The target is the type II secretion system protein GspG C-terminal domain-containing protein from a Paracoccaceae bacterium.

Target sequence: MWMFVPLSFATLFIMQLVPDLEREDDENYKSRVVANVLVGIQKEAVAYGEKNRNFAGPLTKNEIHHKTPLNWHSEIVQGKEGRHVLTWLDDLKYDQITNGNFMGLHELRNYTRRPDSFWGKYSVMGADSIRIGKTVVPQPKQMIDENIFILGEKL

Starting binder: LKLFGDDGNMDISFDDFVKFVKKLAPNSGVDDEKLLRELYDKVEGKKDLFGDPNFYESFVYDEAFDFLKKNYPDFDEKDFLQ

The two are predicted to dock like this:
Amino acid sequence: MWMFVPLSFATLFIMQLVPDLEREDDENYKSRVVANVLVGIQKEAVAYGEKNRNFAGPLTKNEIHHKTPLNWHSEIVQGKEGRHVLTWLDDLKYDQITNGNFMGLHELRNYTRRPDSFWGKYSVMGADSIRIGKTVVPQPKQMIDENIFILGEKL
Amino acid sequence: LKLFGDDGNMDISFDDFVKFVKKLAPNSGVDDEKLLRELYDKVEGKKDLFGDPNFYESFVYDEAFDFLKKNYPDFDEKDFLQ
Repeated sequence: MWMFVPLSFATLFIMQLVPDLEREDDENYKSRVVANVLVGIQKEAVAYGEKNRNFAGPLTKNEIHHKTPLNWHSEIVQGKEGRHVLTWLDDLKYDQITNGNFMGLHELRNYTRRPDSFWGKYSVMGADSIRIGKTVVPQPKQMIDENIFILGEKL
Repeated sequence: LKLFGDDGNMDISFDDFVKFVKKLAPNSGVDDEKLLRELYDKVEGKKDLFGDPNFYESFVYDEAFDFLKKNYPDFDEKDFLQ
């Protein structure tokens, strides 16, 4: 009886504080979550491609196990010079990054320090290739909307 | 084609920037200094935002290609692959 009362009071007190703290940081948390999801899926896609050295094509929830409500996409494209992983989110736009309003910028910048990583937006480069920033890769099977931020990496 | 060395320096002069854009589009007659200055100022204005040469360089490429596609109707991105 006595031990039950102190425990119930402490639990109730903690539950009252959590919503206020989450509300104050909600905008910053969402932006960092978006960046971490993108990086997390990219890391899983790279690991899958390294383990499955002949694989190319779209990656789905069968290959990527990252749990998220975000609408993500990933694909391994096969070219003459090797394979590349491409990863993007429907809700992360290129101009969000370049306008300086994205609080998850640090997470993205830290990932792109990897020597084989790159980023940019979709640009048609010919019948069978696209350009993303400074990097040219084969055209993926999946459609990529204009103004989408794309994270890439050479396998 | 690499804009920046490995020393973390992200500074590029206007003249070197013009050489870079002309290398992207060697057959398009890129010669309008006013337009090139406007592009250069836009790109330089974002340098501190990116804070890393590799991260910034990808932005510079995207902006330069968009500029070329917008302002030079004869520009063909495949010319870069030469």

All structures and changes in binding here are computed, not measured.

Problem: Is the F55L/E77D variant predicted to be less sticky toward the target?

Solution: Yes, far less, so the starting binder remains the current lead. Its Phe55, in helix 3, packs against target Leu105, Leu108, Arg109, Thr112 and Trp119, while its Glu77, in helix 4, forms a salt bridge with target Arg131. Both replacements are smaller, but without a reliable pose neither can be singled out.

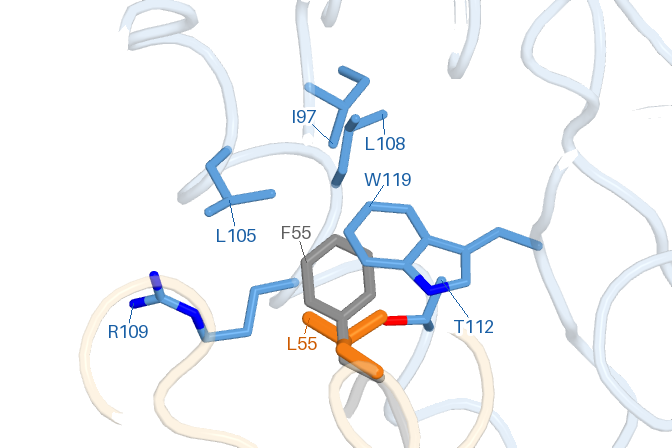
F55L near target Leu105, Arg109 and Trp119, with the old side chain gray, the new one orange and target residues blue. The close-ups each come from a single predicted structure, whose polar contacts are dashed; the text follows the consensus of the predictions, so the two can differ.

Problem: Does D62L make the modelled association less stable?

Solution: Yes, much less. The binder's Asp62, in helix 3, pairs with target Arg131 and hydrogen-bonds to target Tyr94 and the backbone of Lys121 and Gly133. Leucine's side chain can form none of these bonds, which probably explains why no convincing complex emerges.

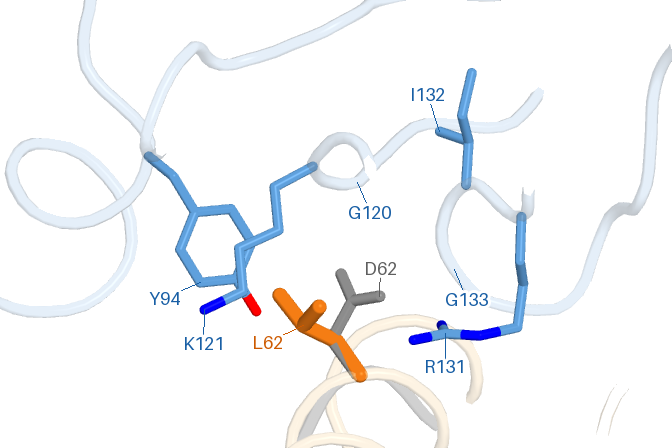
D62L, laid onto the earlier pose, near target Tyr94, Lys121, Arg131 and Gly133.

Problem: How does F59R/L81Y affect predicted binding strength?

Solution: It decreases sharply. Binder Phe59, in helix 3, rests on target Thr98 and Trp119, and binder Leu81, in helix 4, on target Met125 and Val136. Charge or extra bulk may suit these largely nonpolar contacts poorly, though the variant's pose is too uncertain to tell.

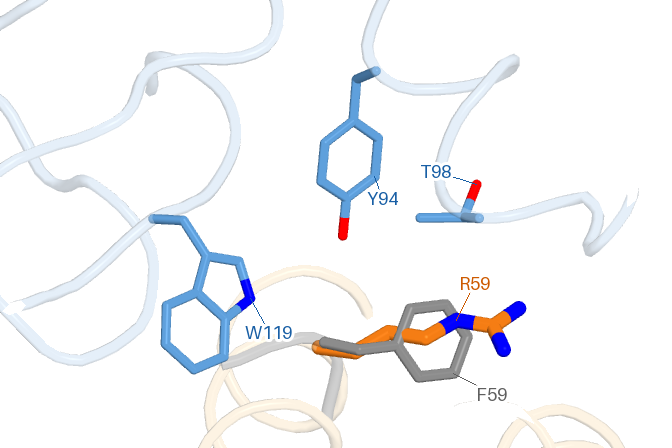
F59R near target Tyr94, Thr98 and Trp119.

Problem: A quick check on S58D: predicted gain, loss or wash?

Solution: A gain, and this variant becomes the current lead. Binder Ser58, in helix 3, simply lies against target Trp119. Aspartate also contacts target Phe118 and Gly133, hydrogen-bonds to the backbone of Trp119 and Lys134, and forms a salt bridge with Lys134, which binder Glu57 gives up. Binder Asn54 gains bonds to the target backbone too. A short acid seems well matched to this spot, satisfying backbone groups and a positive charge at once.

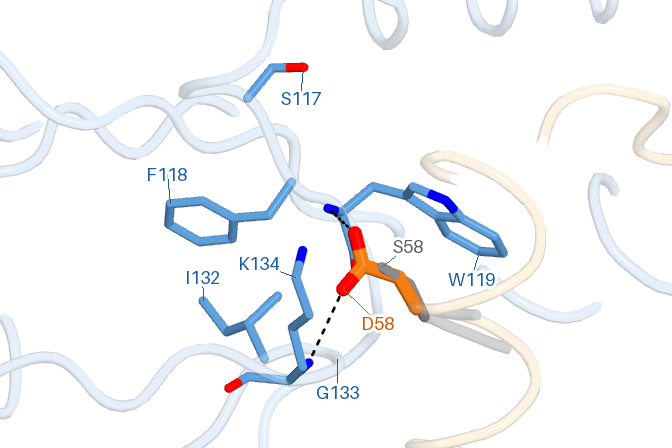
S58D near target Phe118, Trp119, Gly133 and Lys134.

Problem: Does the K46H variant lose predicted affinity?

Solution: No, it is about the same, and the current lead stays. In binder helix 2, histidine keeps lysine's hydrogen bond to the backbone of target Thr98, so a full positive charge appears unnecessary. Nearby, binder Phe50 shifts from target Thr98 and Trp119 to Leu105 without apparent net cost.

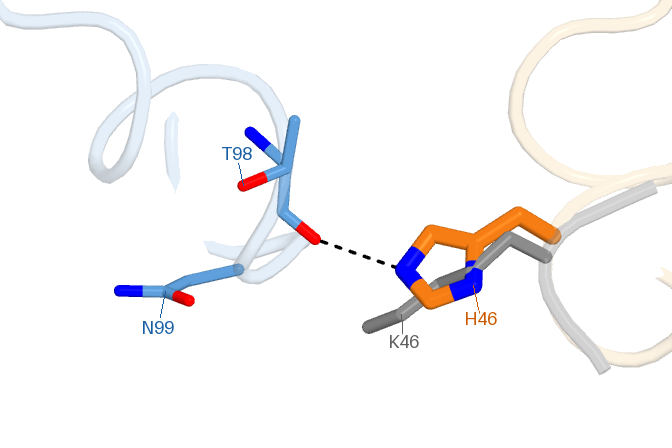
K46H near target Thr98 and Asn99.

Problem: Is the F55M/K78D variant predicted to bind more strongly?

Solution: No, it appears weaker. Binder Met55 retains target Leu105, Arg109 and Trp119 but loses Leu108 and Thr112. In helix 4, binder Asp78 trades lysine's packing on target Met125 for a hydrogen bond to the Gly126 backbone. A flexible chain may fill the site less well than a ring, although either replacement could be responsible.

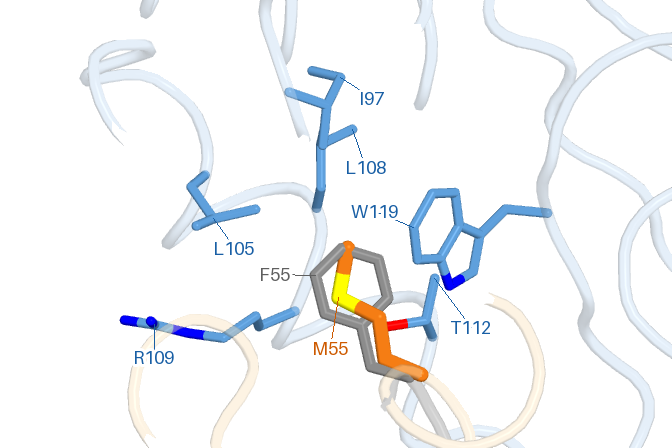
F55M near target Leu105, Leu108, Thr112 and Trp119.

Problem: With F50G/F65E, is the binder expected to become less sticky?

Solution: Yes, by a wide margin. In binder helix 2, Phe50 packs on target Thr98 and Trp119, whereas glycine only grazes Arg109. In helix 3, binder Glu65 keeps phenylalanine's contact with target Arg131, adding a salt bridge to it and a hydrogen bond to Ser123. Those bonds may not repay the removal of two aromatic rings, and glycine could also loosen the helix.

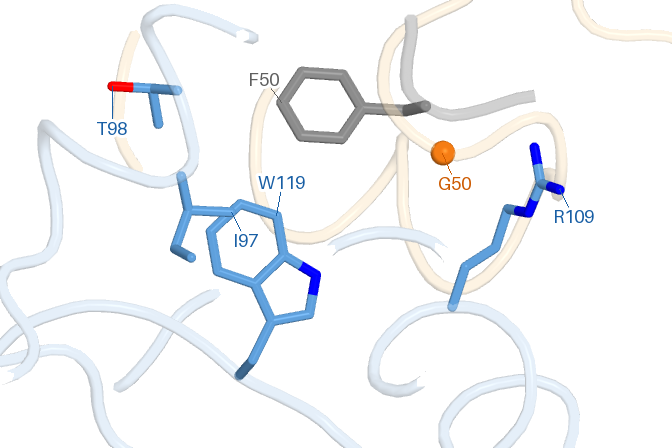
F50G near target Thr98, Arg109 and Trp119.

Problem: Does F50Q/E77D destabilize the predicted association?

Solution: Yes, greatly, and no dependable pose remains. Polar glutamine replaces the binder ring lying on target Trp119, and aspartate shortens the acid reaching target Ser123 and Arg131. Both variants containing E77D fare badly, but each also removes a phenylalanine, so its own effect is unknown.

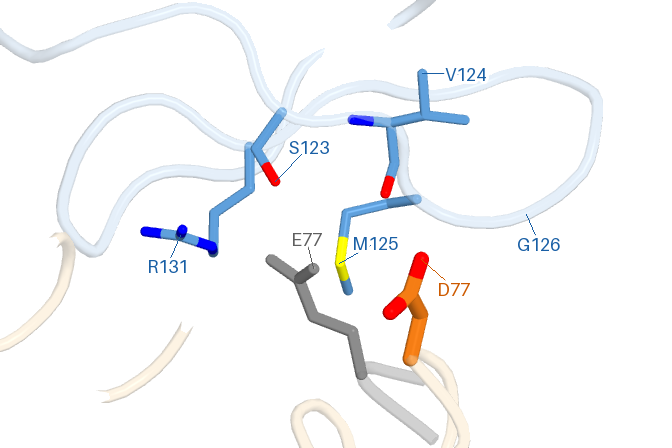
E77D near target Ser123, Met125 and Arg131.

Problem: What does F55I/D66E do to computed binding strength?

Solution: It decreases. Binder Ile55 holds on to target Thr112 and Trp119 but loses Leu105, Leu108, Arg109 and the backbone hydrogen bond to Trp119. Farther along helix 3, Glu66 preserves aspartate's salt bridge with target Lys121. This points to the smaller, branched residue at 55, without isolating it.

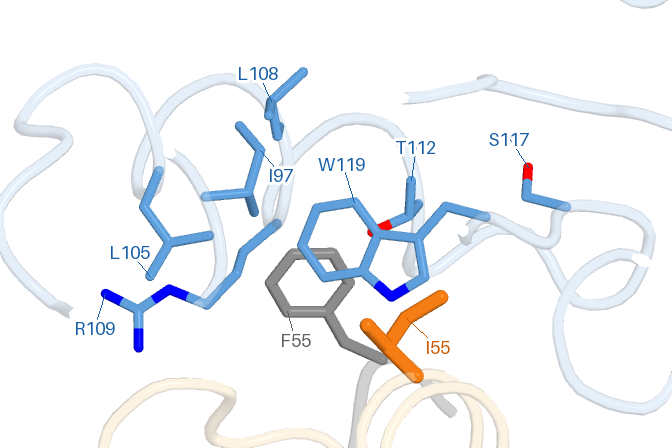
F55I near target Leu105, Arg109, Thr112 and Trp119.

Problem: Is F55L/E57Y a gain, a loss or a wash in the prediction?

Solution: A large loss. Binder Leu55 keeps target Arg109, Thr112 and Trp119 but no longer reaches Leu105 or Leu108. Also in helix 3, Tyr57 hardly meets target Lys134, against which glutamate packs. Thinner packing and the removal of an acid beside a lysine may both contribute.

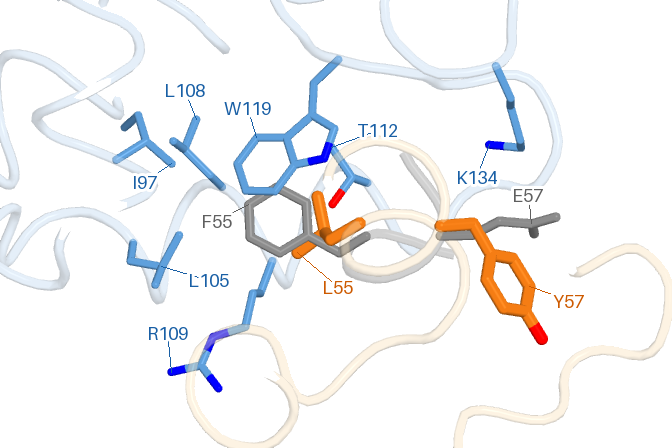
F55L/E57Y near target Leu105, Leu108, Trp119 and Lys134.

Problem: Is the L49Q/D58L variant expected to lose affinity?

Solution: Yes, a great deal, and its placement on the target is unresolved. Binder Leu49, in helix 2, packs on target Gly100 and Leu105, while Asp58 bonds to target Trp119 and Lys134. The variant puts a polar group at a greasy contact and a greasy group at a polar one, and either mismatch could matter.

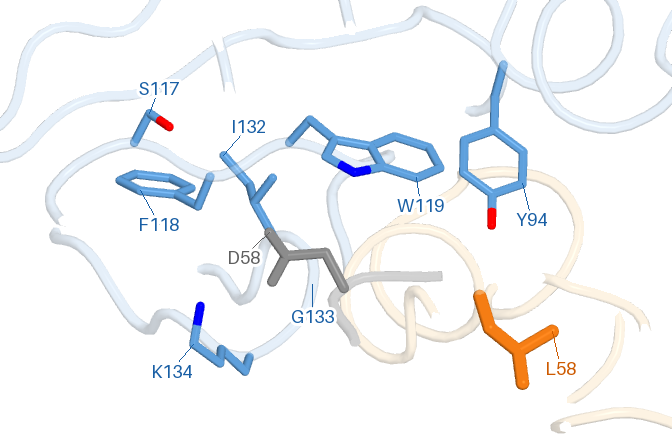
D58L, laid onto the earlier pose, near target Trp119, Gly133 and Lys134.

Problem: Should D58M/D62M bind more strongly, according to the prediction?

Solution: No, far more weakly, with no trustworthy pose. Methionines cannot reproduce the binder aspartates' salt bridges to target Lys134 and Arg131, and are poor partners for the target backbone. This agrees with D62L, though it cannot separate the two positions.

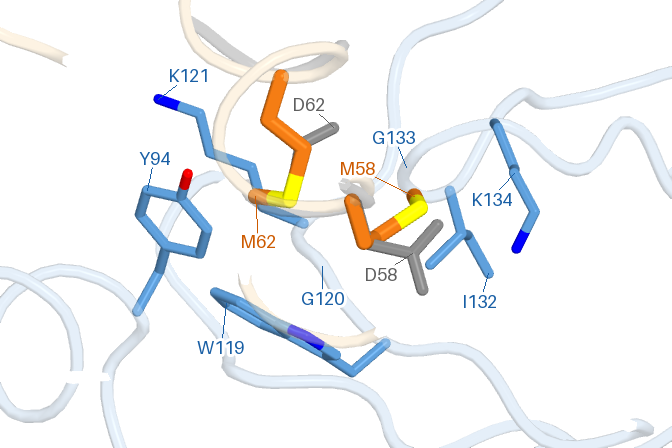
D58M/D62M, laid onto the earlier pose, near target Tyr94, Trp119, Lys121 and Lys134.

Problem: Does G51D/F59N leave the modelled binder less sticky?

Solution: Yes, much less. Binder Gly51, in a loop, only brushes target Arg109, while Phe59 covers target Thr98 and Trp119. Asparagine removes that cover, and aspartate may restrict the loop, but the complex is too poorly defined to confirm either idea.

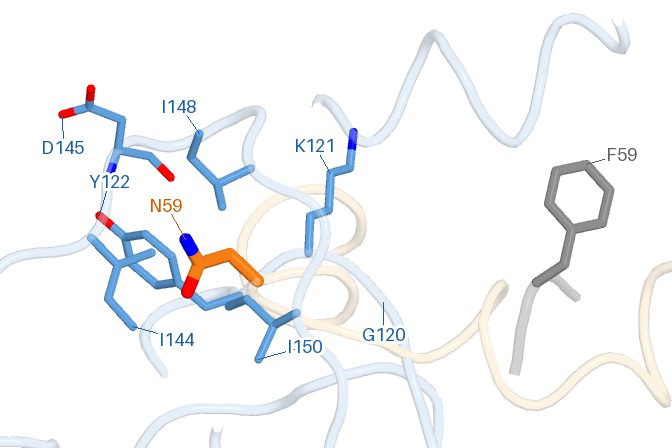
F59N, laid onto the earlier pose, with target Gly120, Lys121, Tyr122 and Ile144.

Problem: Is the association predicted to be less stable with G29K/E77P?

Solution: No, it becomes more stable, and both replacements join S58D in the current lead. Binder position 29, in a loop, has no lasting target contact before or after. Binder Pro77 keeps glutamate's packing on target Met125 but gives up its bonds to Ser123 and Arg131. Elsewhere, binder Asp62 regains a hydrogen bond to target Tyr94, binder Phe65 reaches Met125, and binder Lys69 no longer sits close to the like-charged Arg131. These adjustments may help, but the contacts do not reveal which replacement deserves credit.

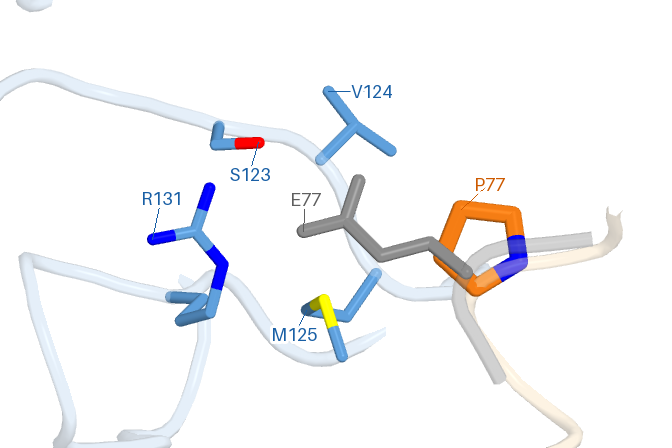
E77P near target Ser123, Met125 and Arg131.

Problem: What is the predicted impact of F50H/K69R on binding strength?

Solution: It falls steeply, leaving no credible pose. Histidine puts a smaller, more polar ring where binder Phe50 meets target Thr98 and Trp119. Arginine enlarges binder Lys69, in helix 3, which hydrogen-bonds to target Ser123. The result fits a preference for phenylalanine at 50, though arginine may share the blame.

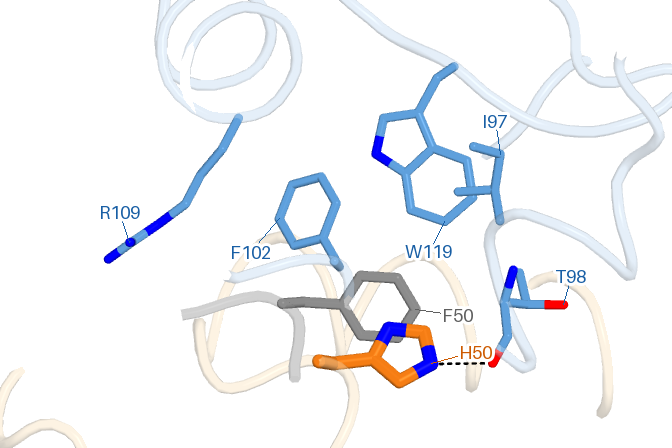
F50H near target Thr98, Arg109 and Trp119.

Problem: Does N54S/P77A compute as a gain, a loss or a wash?

Solution: A large loss. Binder Asn54, in helix 3, hydrogen-bonds to target Lys134 and the backbone of Thr112, Arg114 and Ser117. Serine makes only glancing contact, and binder Asp52 loses its salt bridge with target Arg113. Binder Ala77 still packs on target Met125, so the missing amide is the likelier cause, though proline's rigidity may also count.

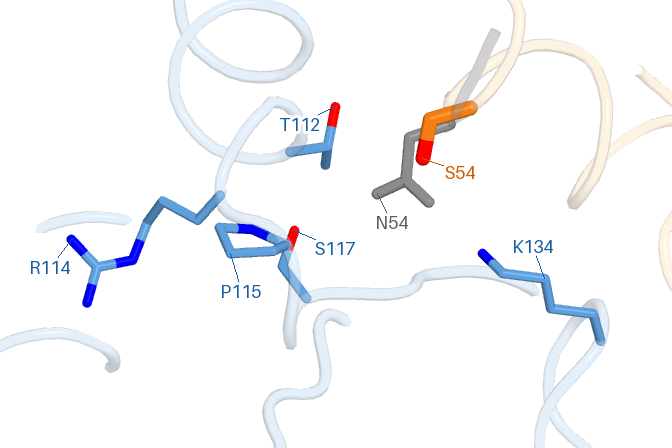
N54S near target Thr112, Arg114, Ser117 and Lys134.

The best design overall carries G29K/S58D/E77P. It has a confidently modelled interface and is predicted to bind far better than the starting binder.

Final binder: LKLFGDDGNMDISFDDFVKFVKKLAPNSKVDDEKLLRELYDKVEGKKDLFGDPNFYEDFVYDEAFDFLKKNYPDFDPKDFLQ

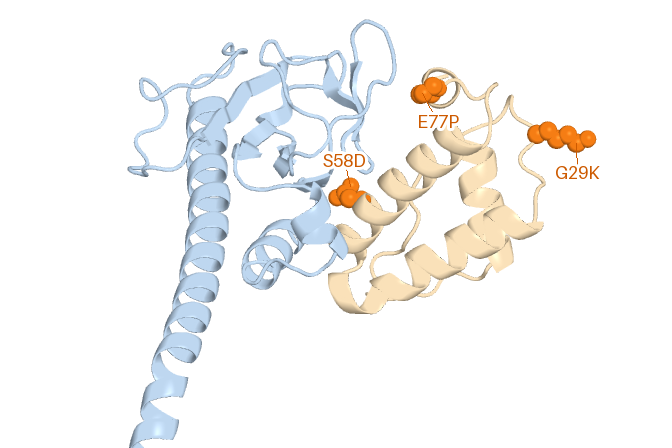
The final complex, with the target pale blue, the binder pale orange and side chains that differ from the start as orange spheres.

The predictions favor a binder whose helix 3 combines aromatic packing with short polar side chains. The clearest evidence, from single replacements, supports aspartate at 58, facing target Lys134 and the Trp119 backbone, and at 62, facing target Arg131 and Tyr94. Paired replacements suggest keeping phenylalanines at 50, 55 and 59 around target Trp119, and asparagine at 54 to bond with the target backbone. Proline at 77, against target Met125, is favored together with Lys29, while position 46 accepts lysine or histidine.

The predictions argue against greasy side chains at 58 or 62, smaller or polar substitutes for those phenylalanines, and shortening Asn54. They also caution against judging by salt bridges alone, since the variant that adds one at 65 fares far worse and the variant that gives one up at 77 improves.